# Design review: a nanobody against a Brevibacillus SCP-2 sterol transfer family protein

Target sequence: MVVTIADSVRAFQQRLAAKTFLRTLTKGWERRIGLYIEDRDTGLMLSFSSDGCTLGEWPQEVQSDLLLSGRERDLVRLFSGDELSYLHARQSIRQTGALRDQLKLDALLRLTSLAGGGEAERPSPAVRDIS

Starting nanobody sequence: EVQLVESGGGVVQPGGSLRLSCAASGSISSFRELAWYRQAPGKQRELVALILPGNLIHSADSVKGRFTISRVNAKDTVYLQMNSLRPEDTALYYCYMSRRERGITVDYWGQGTLVTVSS

Modelled complex:
């Protein structure tokens, strides 16, 4: 089965919702993240609010606050919850927008890694956290 | 080869408006990215606004709500409507377009049009 961007973002959304301490990072942070899929010439909009995020169509004339542009595969990996996949995908994705928004999104994506979902699911690839 | 010619720059008071135009010598429908950049004295060139396929638009925080990028394919022209201008918007404004040609991205730049915002 092919994992779509919608599938990957839905999984990210669930991980974000499960980590209630991260709501301090999204509190008052209302941002529209434009996801431009270069290999299909189409876009999606990931909208953050205090309650989490939603993914939908990118409406005409609605300006994004942060633009992520790349191949579909890399955008899928960006939201996968696998830290190594995230780091590799980020190298292939162009980010355009305010640095503060780039850093906050990076924190949300990294702090929701699958390692928090269970011992066997995914430890950090850069650190074997067995303590 | 495509040539880009900007026009519409000038001197305007703070709070004023200008509309920049970028006329292309070829069809702009073949381009994947259409944009305006600017460079103020002593600063690096920065993105102002861009249009991606499907009329997907992004603008820099500093101009959001004040500047609007648009395109008219029938005229092969890209516009930048600049409202509520501020002295810090003073810069040389460049039109930019890019597309893939034979598997590589090719960038086209105009020579720039000067916008000066002063009392």
């Amino acid at each position: 089965m092919v994992v779509t961007i919608a599938d990957s973002v839905r999984a990210f959304q669930q991980r974000l919702a499960a980590k209630t301490f991260l709501r301090t990072l999204t509190k008052g942070w209302e941002r529209r993240i434009g996801l431009y899929i270069e290999d299909r010439d189409t876009g999606l909009m990931l909208s953050f609010s205090s309650d989490g995020c939603t993914l939908g169509e990118w409406p005409q004339e609605v300006q994004s606050d942060l633009l992520l542009s790349g191949r579909e595969r890399d955008l899928v990996r960006l939201f996968s919850g696998d830290e190594l996949s995230y780091l590799h995908a980020r190298q292939s994705i162009r980010q355009t927008g305010a640095l503060r928004d780039q850093l906050k999104l990076d924190a949300l994506l990294r702090l929701t890694s699958l390692a928090g979902g269970g011992e066997a699911e995914r430890p950090s690839p850069a650190v074997r956290d067995i303590s | 080869e495509v040539q880009l010619v900007e026009s519409g720059g000038g001197v305007v008071q703070p709070g004023g408006s200008l509309r920049l135009s970028c006329a292309a010598s070829g069809s702009i429908s073949s381009f994947r990215e259409l944009a305006w950049y600017r460079q103020a004295p002593g600063k690096q060139r920065e993105l102002v606004a861009l249009i991606l396929p499907g009329n997907l638009i992004h603008s820099a925080d500093s101009v959001k709500g004040r500047f609007t990028i648009s395109r008219v394919n029938a005229k092969d022209t890209v516009y930048l409507q600049m409202n509520s201008l501020r002295p810090e918007d003073t810069a040389l404004y460049y039109c930019y377009m890019s597309r893939r040609e034979r598997g590589i991205t090719v960038d086209y730049w105009g020579q720039g049009t000067l916008v000066t915002v002063s009392s």

The site spanned target strand residues, including Y36, D41, L67, R94 and T96, and the target loop from W58 to D65. The binder's CDR2 supplied most of the contacts, with salt bridges from CDR1 and the framework. Residues are numbered sequentially along each chain, without an antibody numbering scheme.

All structures and binding effects here were computed rather than measured. Each mutant was compared with its parent, the best design at that point.

## 1. R32K/G54A

Binder R32, in CDR1, formed a salt bridge with target D41 and hydrogen-bonded to the target E38 backbone. Binder G54, in CDR2, grazed target Q60. Predicted affinity rose relative to the parent, and both substitutions were kept.

K32 retained the bridge and packed against target D41 but lost the backbone bond, while A54 brushed target D41 and Q60. Neither substitution was tested alone.

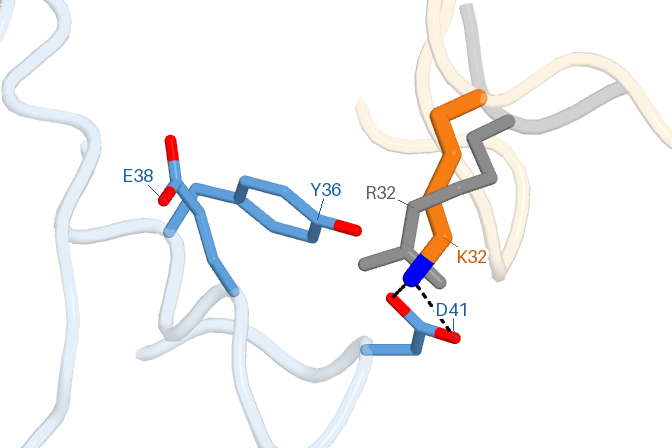
R32K near target Y36, E38 and D41, with the old side chain gray, the new one orange and target residues blue. Throughout, dashed lines are the polar contacts of just the one model drawn; the text counts only contacts that most of the models share.

## 2. I57L

Binder I57, in CDR2, lay against target Q63 and shared a backbone hydrogen bond with target S64. Binding was expected to be on par with the parent's, so the parent stayed.

L57 kept those contacts and added target E61, and binder D61 gained a salt bridge with target R100. These additions brought no evident benefit.

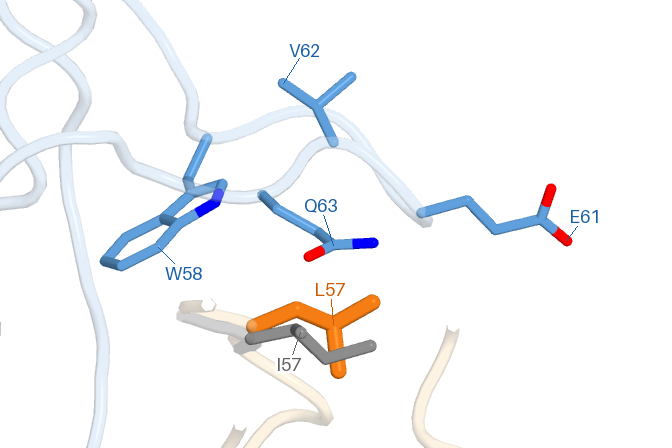
I57L with target W58, E61, V62 and Q63.

## 3. S59D

Binder S59, in CDR2, hydrogen-bonded to target Q63. Modelling suggested that S59D hindered recognition, and it was dropped.

D59 still touched Q63 but without the bond, so a small neutral hydroxyl probably suited this spot better than a carboxylate.

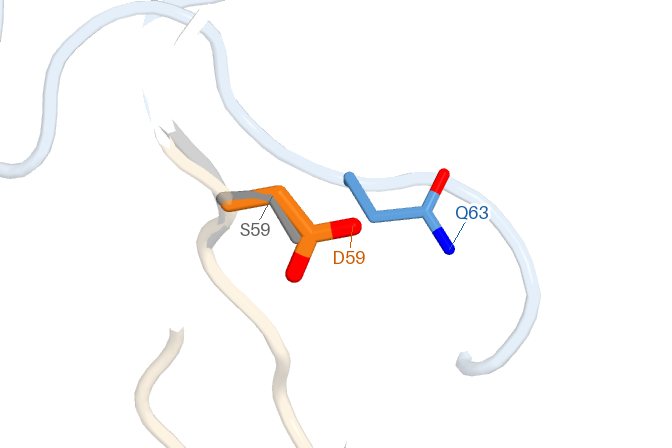
S59D with target Q63.

## 4. L52Y/H58F

In CDR2, binder L52 packed against target Y36 and L67. Binder H58 hydrogen-bonded to the backbone and side chain of target S64 and touched target D65, L67 and T96. The pair was predicted to be highly detrimental and was discarded.

Y52 kept leucine's partners, and binder E33 gained a bridge to target R128. F58 touched target D65, T96 and G97, but its ring could not make histidine's hydrogen bonds. That loss was a plausible cause, though tyrosine's bulk may have contributed.

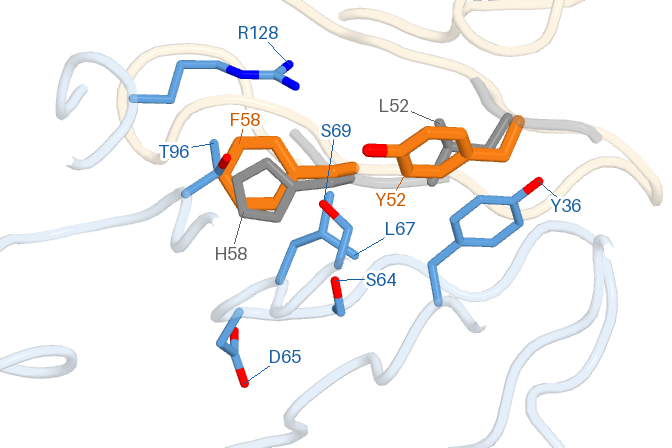
L52Y/H58F with target Y36, S64, D65, L67, S69, T96 and R128.

## 5. I57T/H58D

Binder I57 and H58 both hydrogen-bonded to target S64 and packed against its neighbours. Computed affinity fell sharply, and the parent was retained.

The mutant could not be placed reliably on the target. Aspartate may have been repelled by target D65, but its effect could not be separated from threonine's.

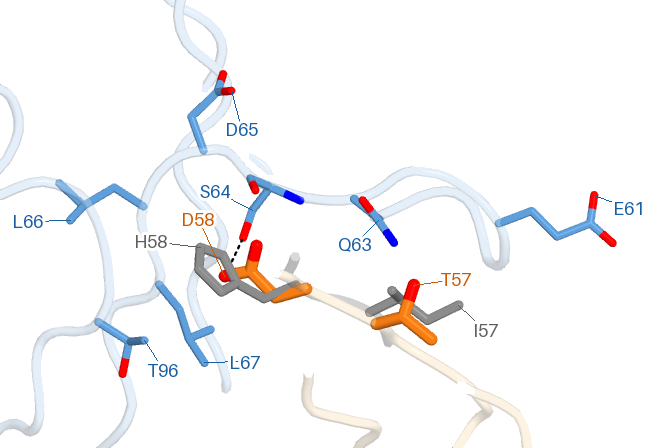
I57T/H58D with target E61, Q63, S64, D65, L66, L67 and T96.

## 6. L34I/H58D

Binder L34, in CDR1, had no consistent target contact, whereas binder H58 bonded to target S64. Expected binding was far weaker than the parent's, and neither substitution was kept.

Again no dependable binding geometry emerged. H58D, shared with the previous mutant, was the likelier cause, although L34I could have altered the nanobody's own packing.

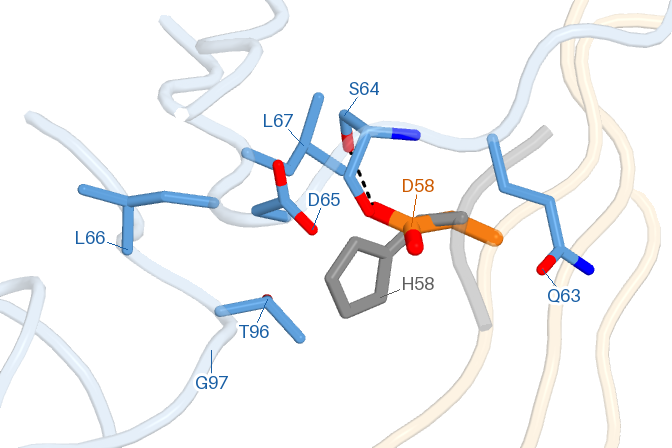
H58D with target Q63, S64, D65, L66, L67, T96 and G97.

## 7. I57L/R100K

Binder I57 contacted target Q63 and S64, while the binder's own R100, in CDR3, made no lasting target contact. Modelling suggested that the pair enhanced recognition, and this mutant became the parent.

L57 added packing against target E61 and a further bond from its backbone to target S64, and binder L56 reached target G43. K100 found no steady partner. Since I57L alone had been neutral, R100K may have helped indirectly, but the contacts did not show how.

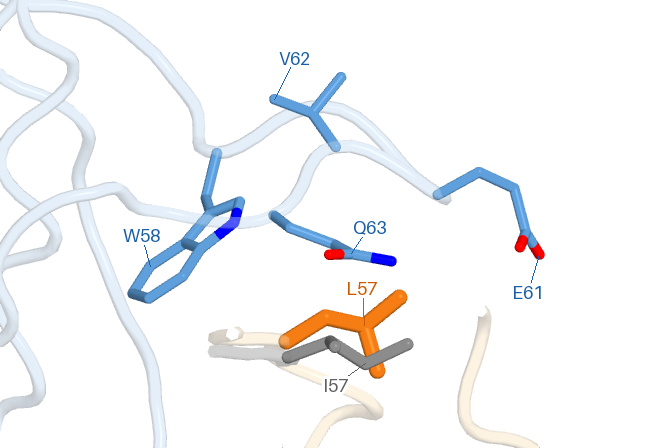
I57L with target W58, E61, V62 and Q63.

## 8. P53L/H58F

Binder P53, in CDR2, rested against target Y36 and D41, and binder H58 bonded to target S64. The combination was predicted to be strongly detrimental and was set aside.

L53 kept proline's partners, but F58 again lost the S64 bonds. Packing also disappeared between binder L50 and target L67, and between binder K64 and target D65. Suspicion again fell on position 58, without clearing P53L.

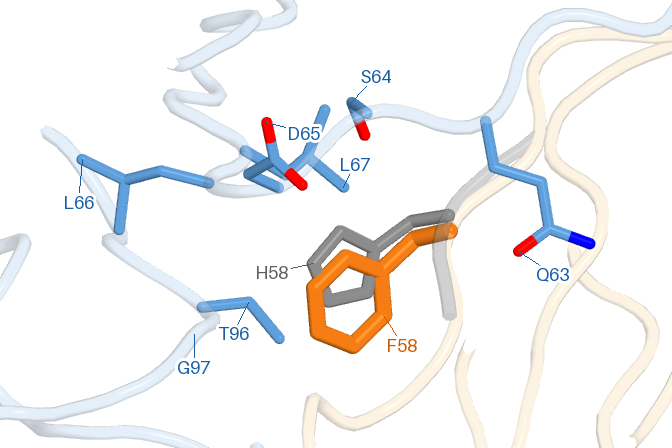
H58F with target Q63, S64, D65, L66, L67, T96 and G97.

## 9. L56W

Binder L56, in CDR2, sat against target Y36, G43 and W58. Predicted affinity rose with tryptophan, which was carried forward.

W56 kept those partners, extended to target D41 and T42, and hydrogen-bonded to the target W58 backbone. Nearby contacts shifted: binder N55 gained a backbone bond with target E61, for example, while binder P53 lost target D41. The indole probably helped by covering more of this aromatic patch and offering a hydrogen-bond donor that leucine's side chain lacked.

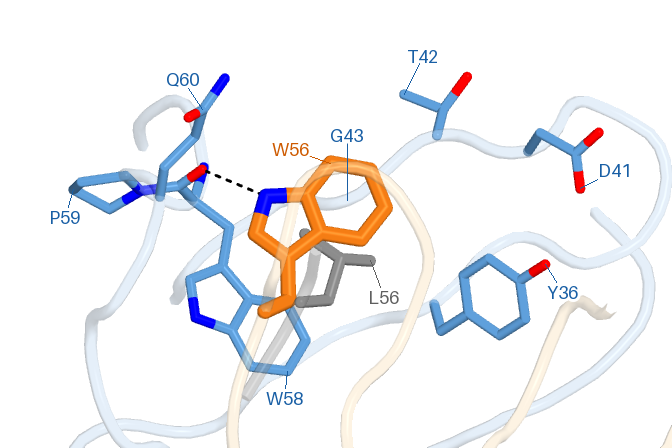
L56W with target Y36, D41, T42, G43, W58, P59 and Q60.

## 10. H58A/S59K

Binder H58 and S59 hydrogen-bonded to target S64 and Q63, respectively. Binding was expected to be much weaker than the parent's, and the mutant was dropped.

The modelled complex was too uncertain to assign contacts. Replacing both side chains may have released the target loop.

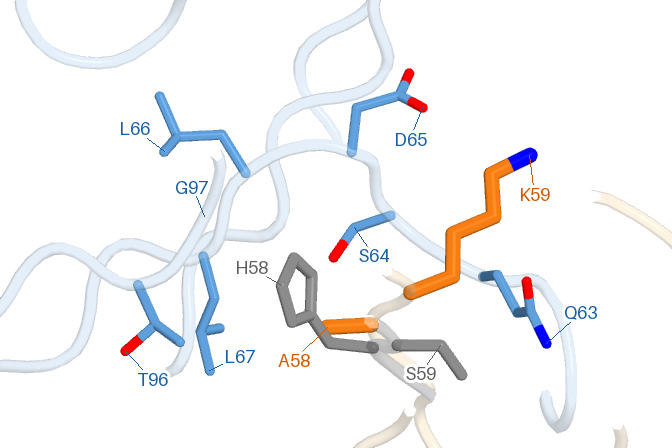
H58A/S59K with target Q63, S64, D65, L66, L67, T96 and G97.

## 11. L52F/S59Y

Binder L52 nestled against target Y36, W58 and L67, and binder S59 bonded to target Q63. Modelling suggested that the pair greatly hindered recognition, so the parent stayed.

F52 lost target W58, and Y59 touched Q63 without hydrogen bonding. Binder P53, W56 and L57 also lost contacts, suggesting that one or both larger rings unsettled CDR2.

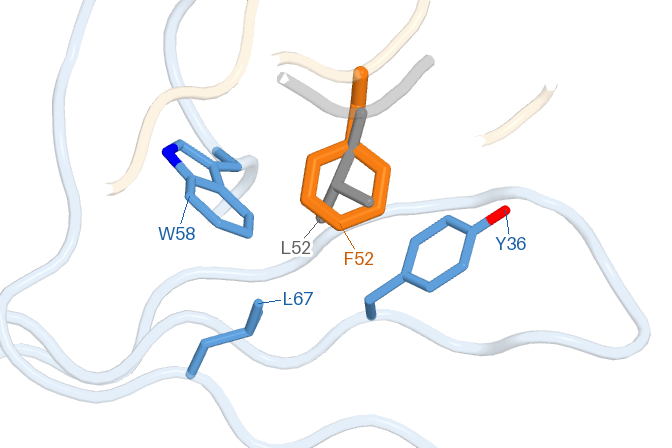
L52F with target Y36, W58 and L67.

## 12. P53F

Binder P53 packed against target Y36. P53F was predicted to be detrimental to binding and was not kept.

F53 contacted target D41 instead. Losing the Y36 contact, or proline's constraint on the CDR2 backbone, may have been responsible.

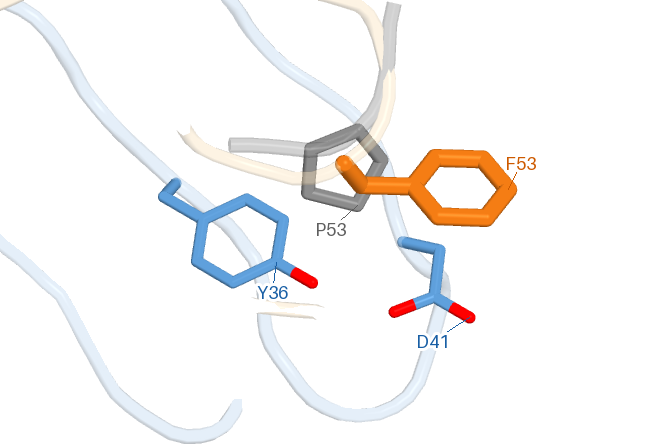
P53F with target Y36 and D41.

## 13. E33D

Binder E33, in CDR1, formed a salt bridge with target R94. Computed affinity fell steeply, and glutamate was retained.

D33 still made the bridge, but binder L50 and N55 lost their packing against target L67 and E61, respectively. The shorter side chain may have pulled the binder out of position, though the contacts only partly explained so large a drop.

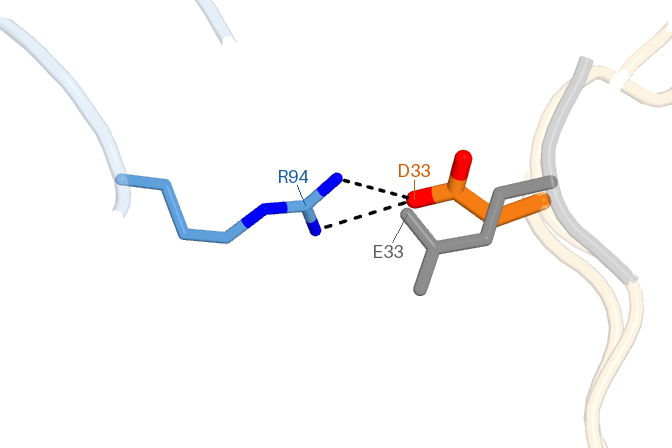
E33D with target R94.

## 14. L57I

Binder L57 touched target E61 and Q63, and its backbone bonded to target V62 and S64. Expected binding was weaker than the parent's, so leucine stayed.

I57 kept the packing but lost the V62 bond and part of the bonding to S64, and binder N55 lost contacts with target E61. Isoleucine's branching near the backbone may have hampered pairing with the loop. Any such effect depended on context, since the two residues had performed alike in mutant 2.

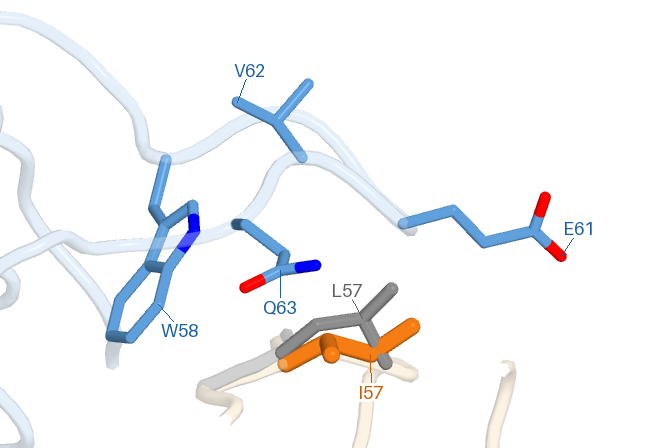
L57I with target W58, E61, V62 and Q63.

## 15. L52A/S59I

Binder L52 contacted target Y36, W58 and L67, while binder S59 bonded to target Q63. Modelling suggested severely impaired recognition, and the pair was rejected.

No trustworthy arrangement of the complex emerged. Alanine removed hydrophobic bulk and isoleucine removed a hydroxyl, and either loss could have mattered.

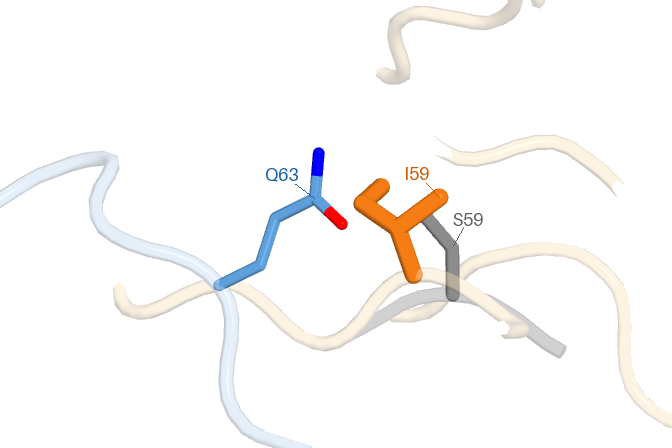
S59I with target Q63.

## The final design and what the target wants

The best design was mutant 9, carrying R32K/G54A/L56W/I57L/R100K. It was predicted to bind far better than the starting nanobody, with a confidently modelled interface.

Final sequence: EVQLVESGGGVVQPGGSLRLSCAASGSISSFKELAWYRQAPGKQRELVALILPANWLHSADSVKGRFTISRVNAKDTVYLQMNSLRPEDTALYYCYMSRKERGITVDYWGQGTLVTVSS

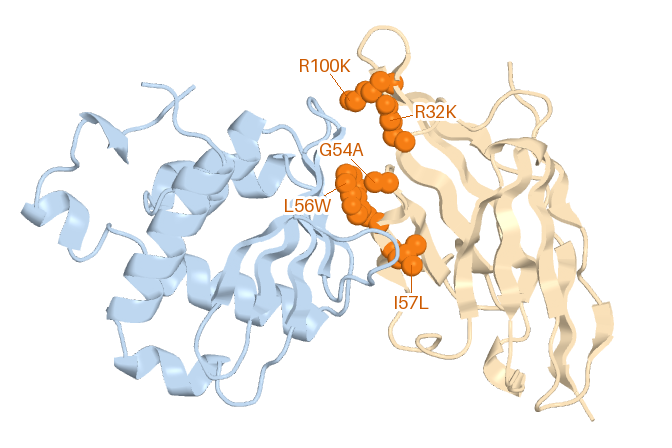
The final complex, with the target pale blue, the binder pale orange and side chains that differ from the start as orange spheres.

The predictions favored a CDR2 that covered the hydrophobic patch at target Y36, W58 and L67. On the binder, that meant a large aromatic hydrogen-bond donor at 56 and proline rather than phenylalanine at 53. Leucine appeared to suit 52, although larger and smaller replacements were only tested in pairs.

Along target E61 to S64, the predictions favored close hydrogen bonding through binder L57, H58 and S59. Leucine's advantage at 57 emerged only in the later background. Every mutant lacking H58 fared far worse, though each carried a second substitution.

Around this core, the favored binder had a positive residue at 32 facing target D41 and a full-length glutamate at 33 facing target R94. Its framework D61 and K64, never varied, bridged to target R100 and D65. The predictions argued against shortening binder E33, replacing H58, resizing L52, or putting charged or bulky side chains at 59.